# A nanobody against a HigA family antidote protein

The binder covers a mostly helical face of a HigA family addiction module antidote protein from Alphaproteobacteria, where glutamates lie beside hydrophobic side chains and a short loop.

Target: MPRTRTHPGEVLREEFMKPLNLSANALALALRVPATRIGDIIRTEKPRAVTADTAIRLARYFGTSPEFWLNLQSAYDLSCTLADRGAAIERDVRPRKEVAA

Starting nanobody: EVQLVESGGGLVQPGGSLRLSCAASGRNFNIINDGWFRQAPGQEREFVALITGIYQPADYSDSAKGRFTISRDNAKNTVYLQMNSLKPEDTGVYFCAALDASPTLERYWGQGTQVTVSS

Structure prediction before any mutation:
């Protein structure tokens, strides 16, 4: 049974913002982005995706690589898509080099 | 005041392994993330690996991916870097770094441990 991976917004909220007592508004100001962007990324319901632009800003501010955030997002997206549509895609798309499958 | 002490460096043959340790002391255990950086003579200090404290996702440089593993033991207040398949290019001084949950958001550094990979 596939499990959804942790969204980068949860990591941002729990591992960075909460320990630093850093509000969404304060972080948004530091990153030079609208406050709603941060709030939407860290919310528990329908979290907003971390884009390359946001990943670069987070990386610079917190001292990670941009890929840290993007890889979390990709893992989340892949896990969700596999759970939701994986079987259908496997049925509909044949591998290019299918010889023994 | 946070103090970081690296250990585990040494001389190793190509293809060998080393495990670096970074013990933290004098802190309140609010370290947000820990990392490893390295510096070869005449080069800038470069990122190697980072790990967070709660969910512990790890971040690696391209040169470290697949060969190095960062891990964290919160009970011992210690971060590890397991380095496998070492190459001469990995030679340098390895520094432990920590991002502390303080209002200043400053990174603390250890003194470094020498890793030398040669035949």
């Amino acid at each position: 049974m596939p499990r959804t991976r942790t969204h980068p917004g949860e990591v941002l909220r729990e591992e960075f913002m909460k320990p630093l007592n850093l509000s969404a508004n304060a972080l948004a100001l530091a990153l030079r982005v609208p406050a709603t962007r941060i709030g939407d990324i860290i919310r528990t319901e329908k979290p907003r995706a971390v884009t390359a632009d946001t990943a670069i800003r987070l990386a610079r501010y917190f001292g990670t690589s941009p890929e840290f955030w993007l890889n979390l997002q990709s893992a989340y997206d892949l896990s969700c898509t596999l759970a939701d549509r994986g079987a259908a895609i496997e049925r509909d798309v044949r591998p290019r080099k299918e010889v023994a499958a | 005041e946070v103090q970081l002490v690296e250990s585990g460096g040494g001389l190793v043959q190509p293809g060998g392994s080393l495990r670096l340790s970074c013990a933290a002391s004098g802190r309140n255990f609010n370290i947000i993330n820990d990392g490893w950086f390295r510096q070869a003579p005449g080069q800038e200090r470069e990122f190697v690996a980072l790990i967070t404290g709660i969910y512990q996702p790890a971040d690696y440089s391209d040169s470290a991916k697949g060969r190095f593993t960062i891990s964290r033991d919160n009970a011992k207040n210690t971060v590890y870097l397991q380095m496998n398949s070492l190459k001469p290019e990995d030679t340098g001084v390895y520094f432990c770094a920590a991002l502390d949950a303080s209002p200043t958001l400053e990174r603390y550094w250890g003194q470094g441990t020498q890793v030398t990979v040669s035949s």

Numbering is sequential along each chain, with no antibody scheme. All structures and outcomes are computed, and none is experimentally confirmed. Each step makes substitutions in the baseline, the best binder so far.

## CDR2 and the neighboring loops

Step 1 is Thr52→Pro. The threonine hydrogen-bonds to target Glu15 and packs against Glu15, Phe16 and Phe68. Following this substitution, the complex shows impaired predicted binding. No reliable pose emerges. Proline lacks the hydroxyl and constrains the backbone, which may distort CDR2.

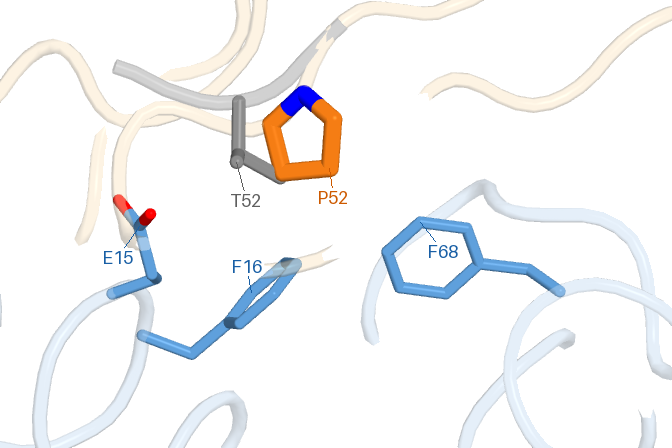
Thr52→Pro, overlaid on the earlier pose near Glu15, Phe16 and Phe68, with the old side chain gray, the new orange and target residues blue. These views use one predicted model apiece and draw its polar contacts as dashes; the discussion ignores those that don't recur across predictions.

Step 2, Pro57→Ile, replaces a ring resting on target Val11, Phe68 and Leu72. If it is applied, predicted binding goes up, so Ile57 joins the baseline. Isoleucine touches the same residues, while binder Tyr55 loses target Val11 and binder Ala101 loses target Pro19. The branched chain may fit this nonpolar patch better.

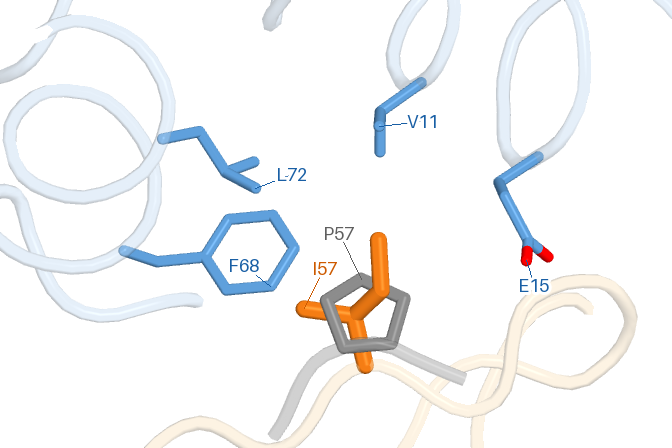
Pro57→Ile with target Val11, Glu15, Phe68 and Leu72.

Step 3 is Ile32→Leu + Asp59→Pro + Asp100→Gly. On the target, Ile32 packs against Phe16, Pro19 and Leu20, Asp59 hydrogen-bonds to Ser65 and touches Phe68, and Asp100 grazes Leu20. This variant is dropped, with far worse predicted binding. Its placement is uncertain. Losing the aspartate's hydrogen bonds is one plausible cause.

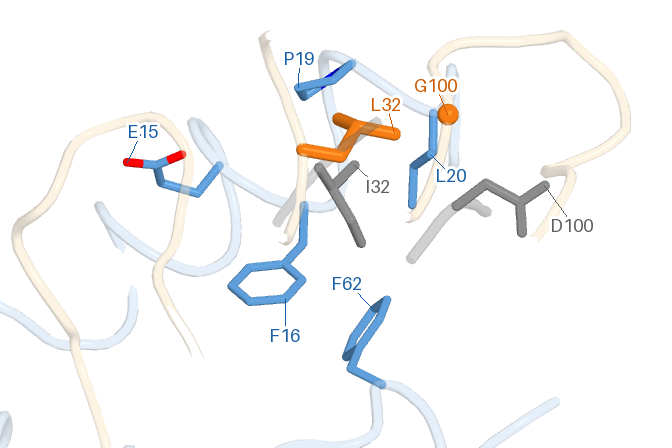
Ile32→Leu and Asp100→Gly, overlaid on the earlier pose near target Phe16, Pro19 and Leu20.

Step 4, Ile54→Tyr, changes a residue that packs against target Glu15 and hydrogen-bonds to it through the backbone. The sequence containing tyrosine is predicted to bind more loosely. Both contacts persist, but binder Tyr55 loses target Glu14, suggesting that the new ring disturbs its neighbor.

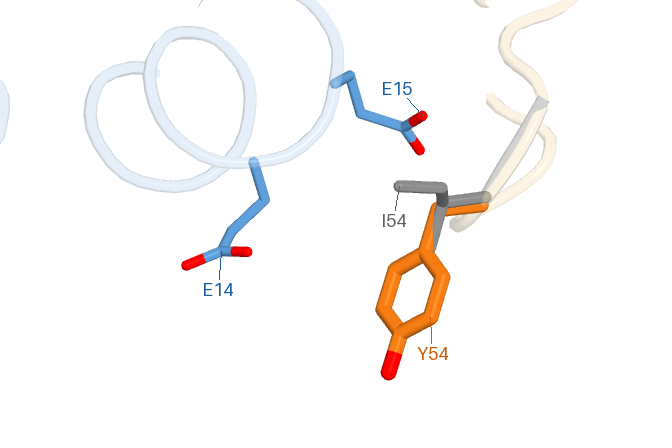
Ile54→Tyr with target Glu14 and Glu15.

Step 5 is Gly53→Arg, where glycine makes a backbone hydrogen bond to target Glu15. Against the baseline, the predicted advantage goes to the variant, and Arg53 is carried forward. The bond remains, and binder Ala101 regains target Pro19. No salt bridge appears, so the benefit may come from steadying a flexible loop.

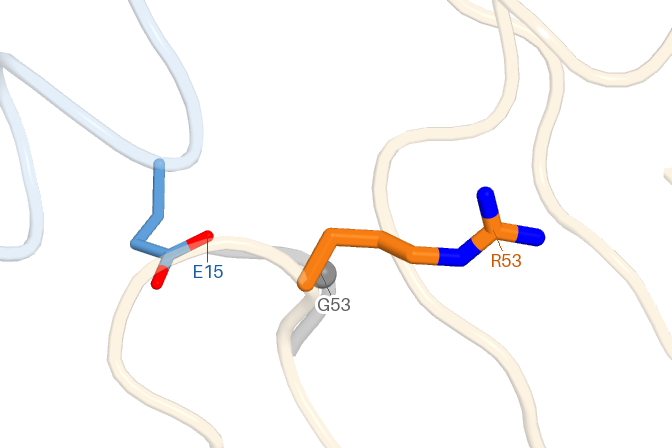
Gly53→Arg with target Glu15.

## The patch at target Pro19 and Leu20

Step 6 is Ile32→Val + Ala101→Leu + Leu105→Ile. Ile32 touches target Pro19 and Leu20, Ala101 touches Pro19, and Leu105 touches Leu20. With these substitutions, the modelled interaction is undermined. Those contacts survive, with Leu101 adding target Leu20 and Ile105 adding target Tyr61, so the contacts do not explain the loss.

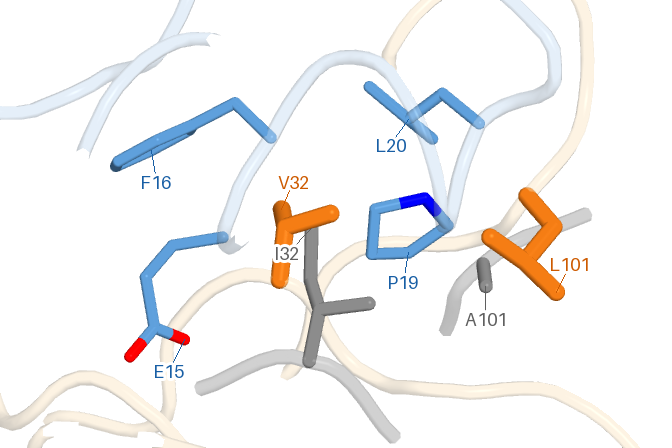
Ile32→Val and Ala101→Leu with target Phe16, Pro19 and Leu20.

Step 7 takes Ala101→Leu alone, replacing the methyl group against target Pro19. Following this substitution, predicted binding is impaired. Leucine reaches only Pro19, suggesting that the site has little use for extra bulk.

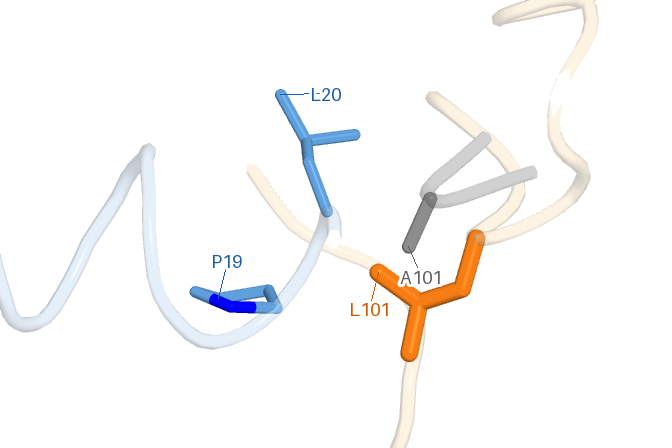
Ala101→Leu with target Pro19 and Leu20.

## Around target Glu15, Phe16 and Phe68

Step 8 is Thr52→Met + Arg53→Ile + Ala58→Pro. Thr52 hydrogen-bonds to target Glu15 and packs against Glu15, Phe16 and Phe68; Arg53 bonds to Glu15 through its backbone; Ala58 brushes Phe68. If all three are applied, predicted binding goes up, and they enter the baseline. Met52 keeps the packing without the hydrogen bond, while Ile53 and Pro58 keep their predecessors' contacts. Methionine may suit the aromatic rings and proline may stiffen the loop, but no substitution can be credited individually.

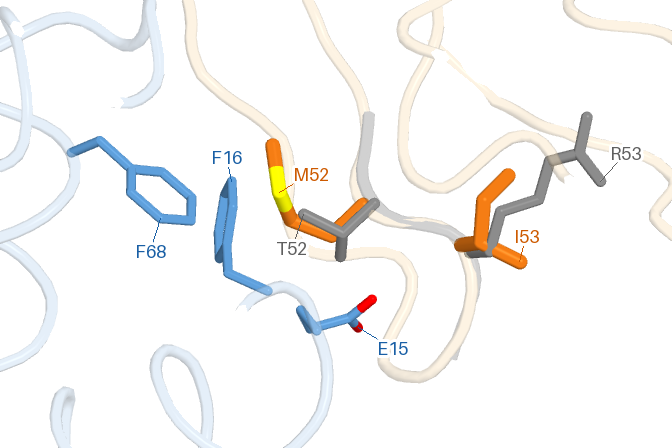
Thr52→Met and Arg53→Ile with target Glu15, Phe16 and Phe68.

Step 9, Asn33→Leu, alters a CDR1 residue in marginal contact with target Phe16. The variant is dropped for weaker predicted binding. Leucine packs against Phe16, but binder Asp59 stops packing against target Ser65, so the new contact may cost fit elsewhere.

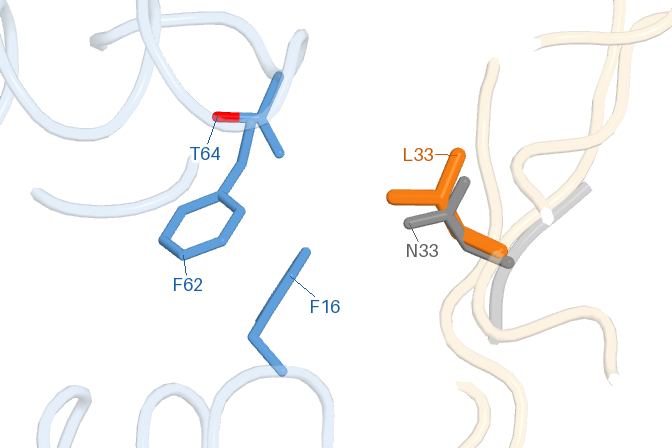
Asn33→Leu with target Phe16, Phe62 and Thr64.

Step 10 is Tyr55→Ser + Ile57→Val + Asp59→Glu. Tyr55 lies along target Glu10, Glu14 and Glu15, hydrogen-bonding to Glu10 and, by its backbone, Glu15. Ile57 covers target Phe68 and Leu72, and Asp59 holds Ser65 and touches Phe68. This sequence is expected to bind far more loosely. It has no dependable pose, perhaps because two side chains shrink while the longer acid misplaces its carboxylate.

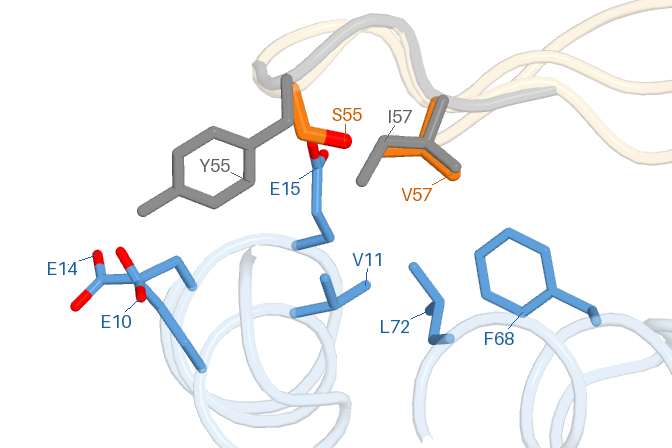
Tyr55→Ser and Ile57→Val, overlaid on the earlier pose near target Glu10, Glu14, Glu15, Phe68 and Leu72.

Step 11 is Ile32→Val + Ile54→Lys + Leu105→Ile. On the target, Ile32 touches Pro19 and Leu20, Ile54 holds Glu15, and Leu105 spans Leu20, Tyr61 and Phe62. Here the predicted advantage stays with the baseline. Lys54 gains a salt bridge to target Glu14, Val32 adds Phe16, and binder Arg107 bonds to the backbone of target Phe62. However, Ile105 retains only Leu20 and binder Ala101 loses Pro19, and this lost packing may outweigh the gains.

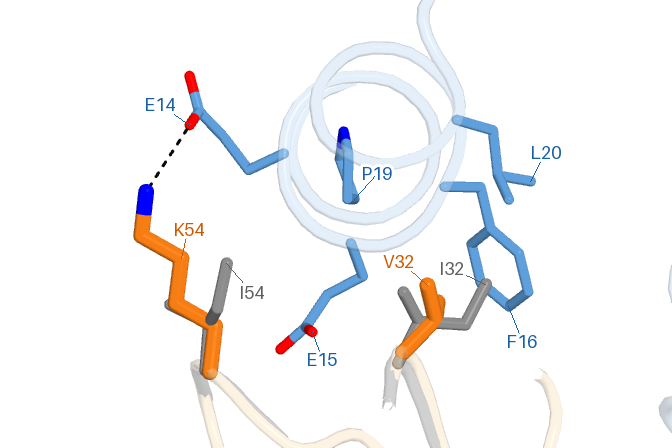
Ile32→Val and Ile54→Lys with target Glu14, Glu15, Phe16, Pro19 and Leu20.

## CDR3 and the hydrophobic surface

Step 12 is Ser102→Thr + Leu105→Lys + Arg107→Lys. Ser102 grazes target Leu20, Leu105 packs against Leu20, Tyr61 and Phe62, and Arg107 hydrogen-bonds to the backbone of target Gly63. With these substitutions, the modelled interaction is severely undermined. The pose shifts, Thr102 and Lys107 make no lasting contact, and Lys105 touches only Leu20, hydrogen-bonding to its backbone. A charge probably suits this nonpolar site poorly, though the lost arginine bond may also matter.

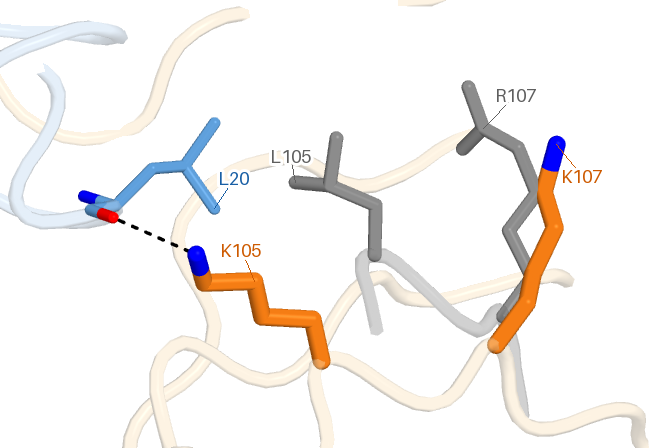
Leu105→Lys and Arg107→Lys near target Leu20, with the old binder overlaid on the new pose.

Step 13 is Met52→Phe + Ile53→Tyr + Leu105→Phe. On the target, Met52 touches Glu15, Phe16 and Phe68, the Ile53 backbone bonds to Glu15, and Leu105 touches Leu20, Tyr61 and Phe62. Following these substitutions, predicted binding is greatly impaired. The model cannot place the binder with confidence; three added rings may overcrowd the interface.

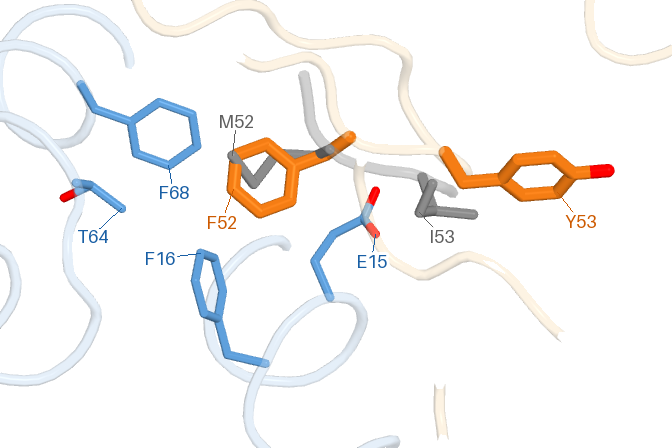
Met52→Phe and Ile53→Tyr with target Glu15, Phe16, Thr64 and Phe68.

Step 14 repeats Ala101→Leu on the current baseline, where alanine still rests on target Pro19. If it is applied, predicted binding goes down sharply. No trustworthy pose remains, which again suggests limited room.

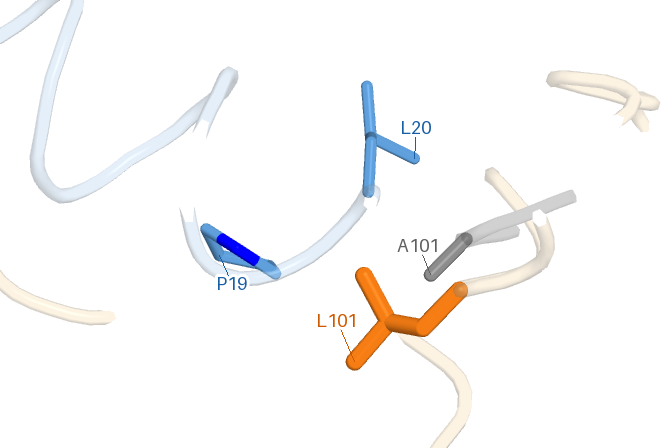
Ala101→Leu with target Pro19 and Leu20.

Step 15, Ile32→Trp, changes the CDR1 side chain against target Pro19 and Leu20. The variant is dropped, with much weaker predicted binding. Its pose is unresolved, and the indole is probably too large for this spot.

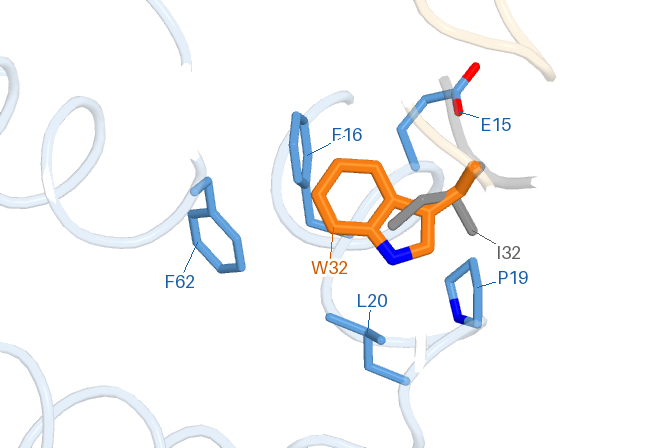
Ile32→Trp with target Phe16, Pro19, Leu20 and Phe62.

Step 16 is Ile32→Val + Ala101→Ser + Leu105→Pro, at positions that together cover target Pro19, Leu20, Tyr61 and Phe62. This sequence is predicted to bind more loosely. Val32 and Pro105 keep only Leu20, and Ser101 merely skims Pro19 and Leu20. Thinner hydrophobic packing is the likely cause.

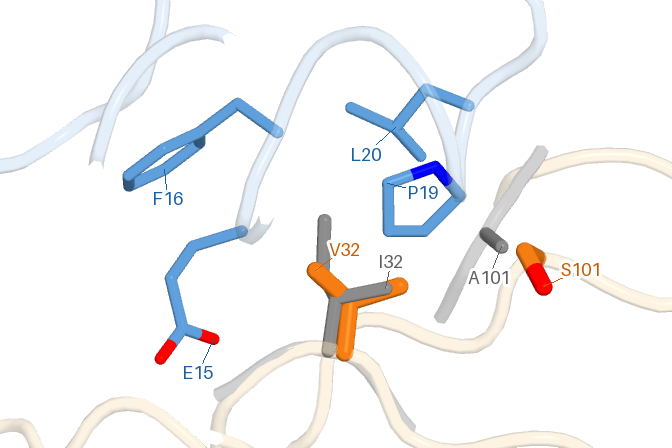
Ile32→Val and Ala101→Ser with target Phe16, Pro19 and Leu20.

## The glutamate edge

Step 17 is Tyr55→His. Tyrosine packs along target Glu10, Glu14 and Glu15, hydrogen-bonding to Glu10 and, through its backbone, Glu15. Against the baseline, predicted binding is about tied, so tyrosine stays. Histidine keeps these contacts and adds target Val11 and another bond to Glu15, while binder Leu105 loses target Phe62. Either polar ring seems to suit this edge.

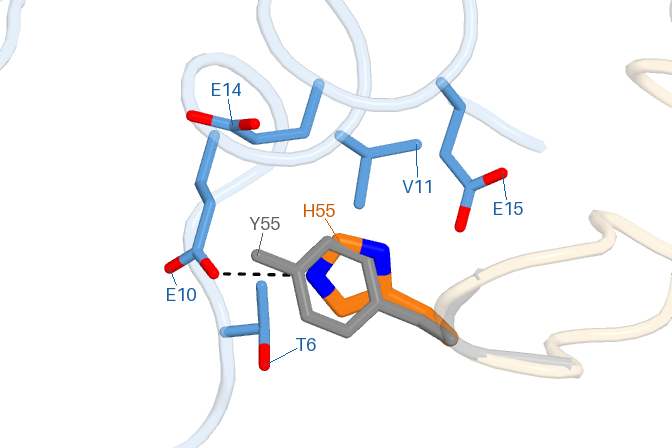
Tyr55→His with target Glu10, Val11, Glu14 and Glu15.

## What the target asks of a binder

The best design comes from step 8 and carries Thr52→Met + Gly53→Ile + Pro57→Ile + Ala58→Pro. It has a confidently modelled interface and far better predicted binding than the start.

Final nanobody: EVQLVESGGGLVQPGGSLRLSCAASGRNFNIINDGWFRQAPGQEREFVALIMIIYQIPDYSDSAKGRFTISRDNAKNTVYLQMNSLKPEDTGVYFCAALDASPTLERYWGQGTQVTVSS

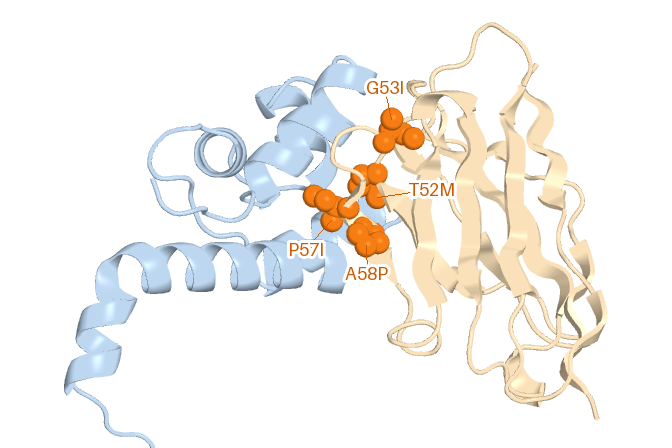
The final complex, with the target pale blue, the binder pale orange and side chains that differ from the start as orange spheres.

The predictions favor a CDR2 whose backbone at positions 53 to 55 hydrogen-bonds to target Glu15, with a polar ring at 55 beside Glu10. They favor isoleucine at 57 over target Phe68 and Leu72 and, as part of a combination, methionine at 52 against Phe16 and Phe68. Binder Asp59 and Arg107 supply hydrogen bonds to target Ser65 and Gly63, although neither is tested alone.

Over target Pro19, Leu20, Tyr61 and Phe62, the preference is for closely fitted aliphatic side chains: binder Ile32, a small Ala101 and Leu105. The predictions disfavor tryptophan at 32, leucine at 33 or 101, proline at 52 and tyrosine at 54, as well as every tested combination that replaces Leu105. An added contact, even a salt bridge, does not by itself mean better predicted binding.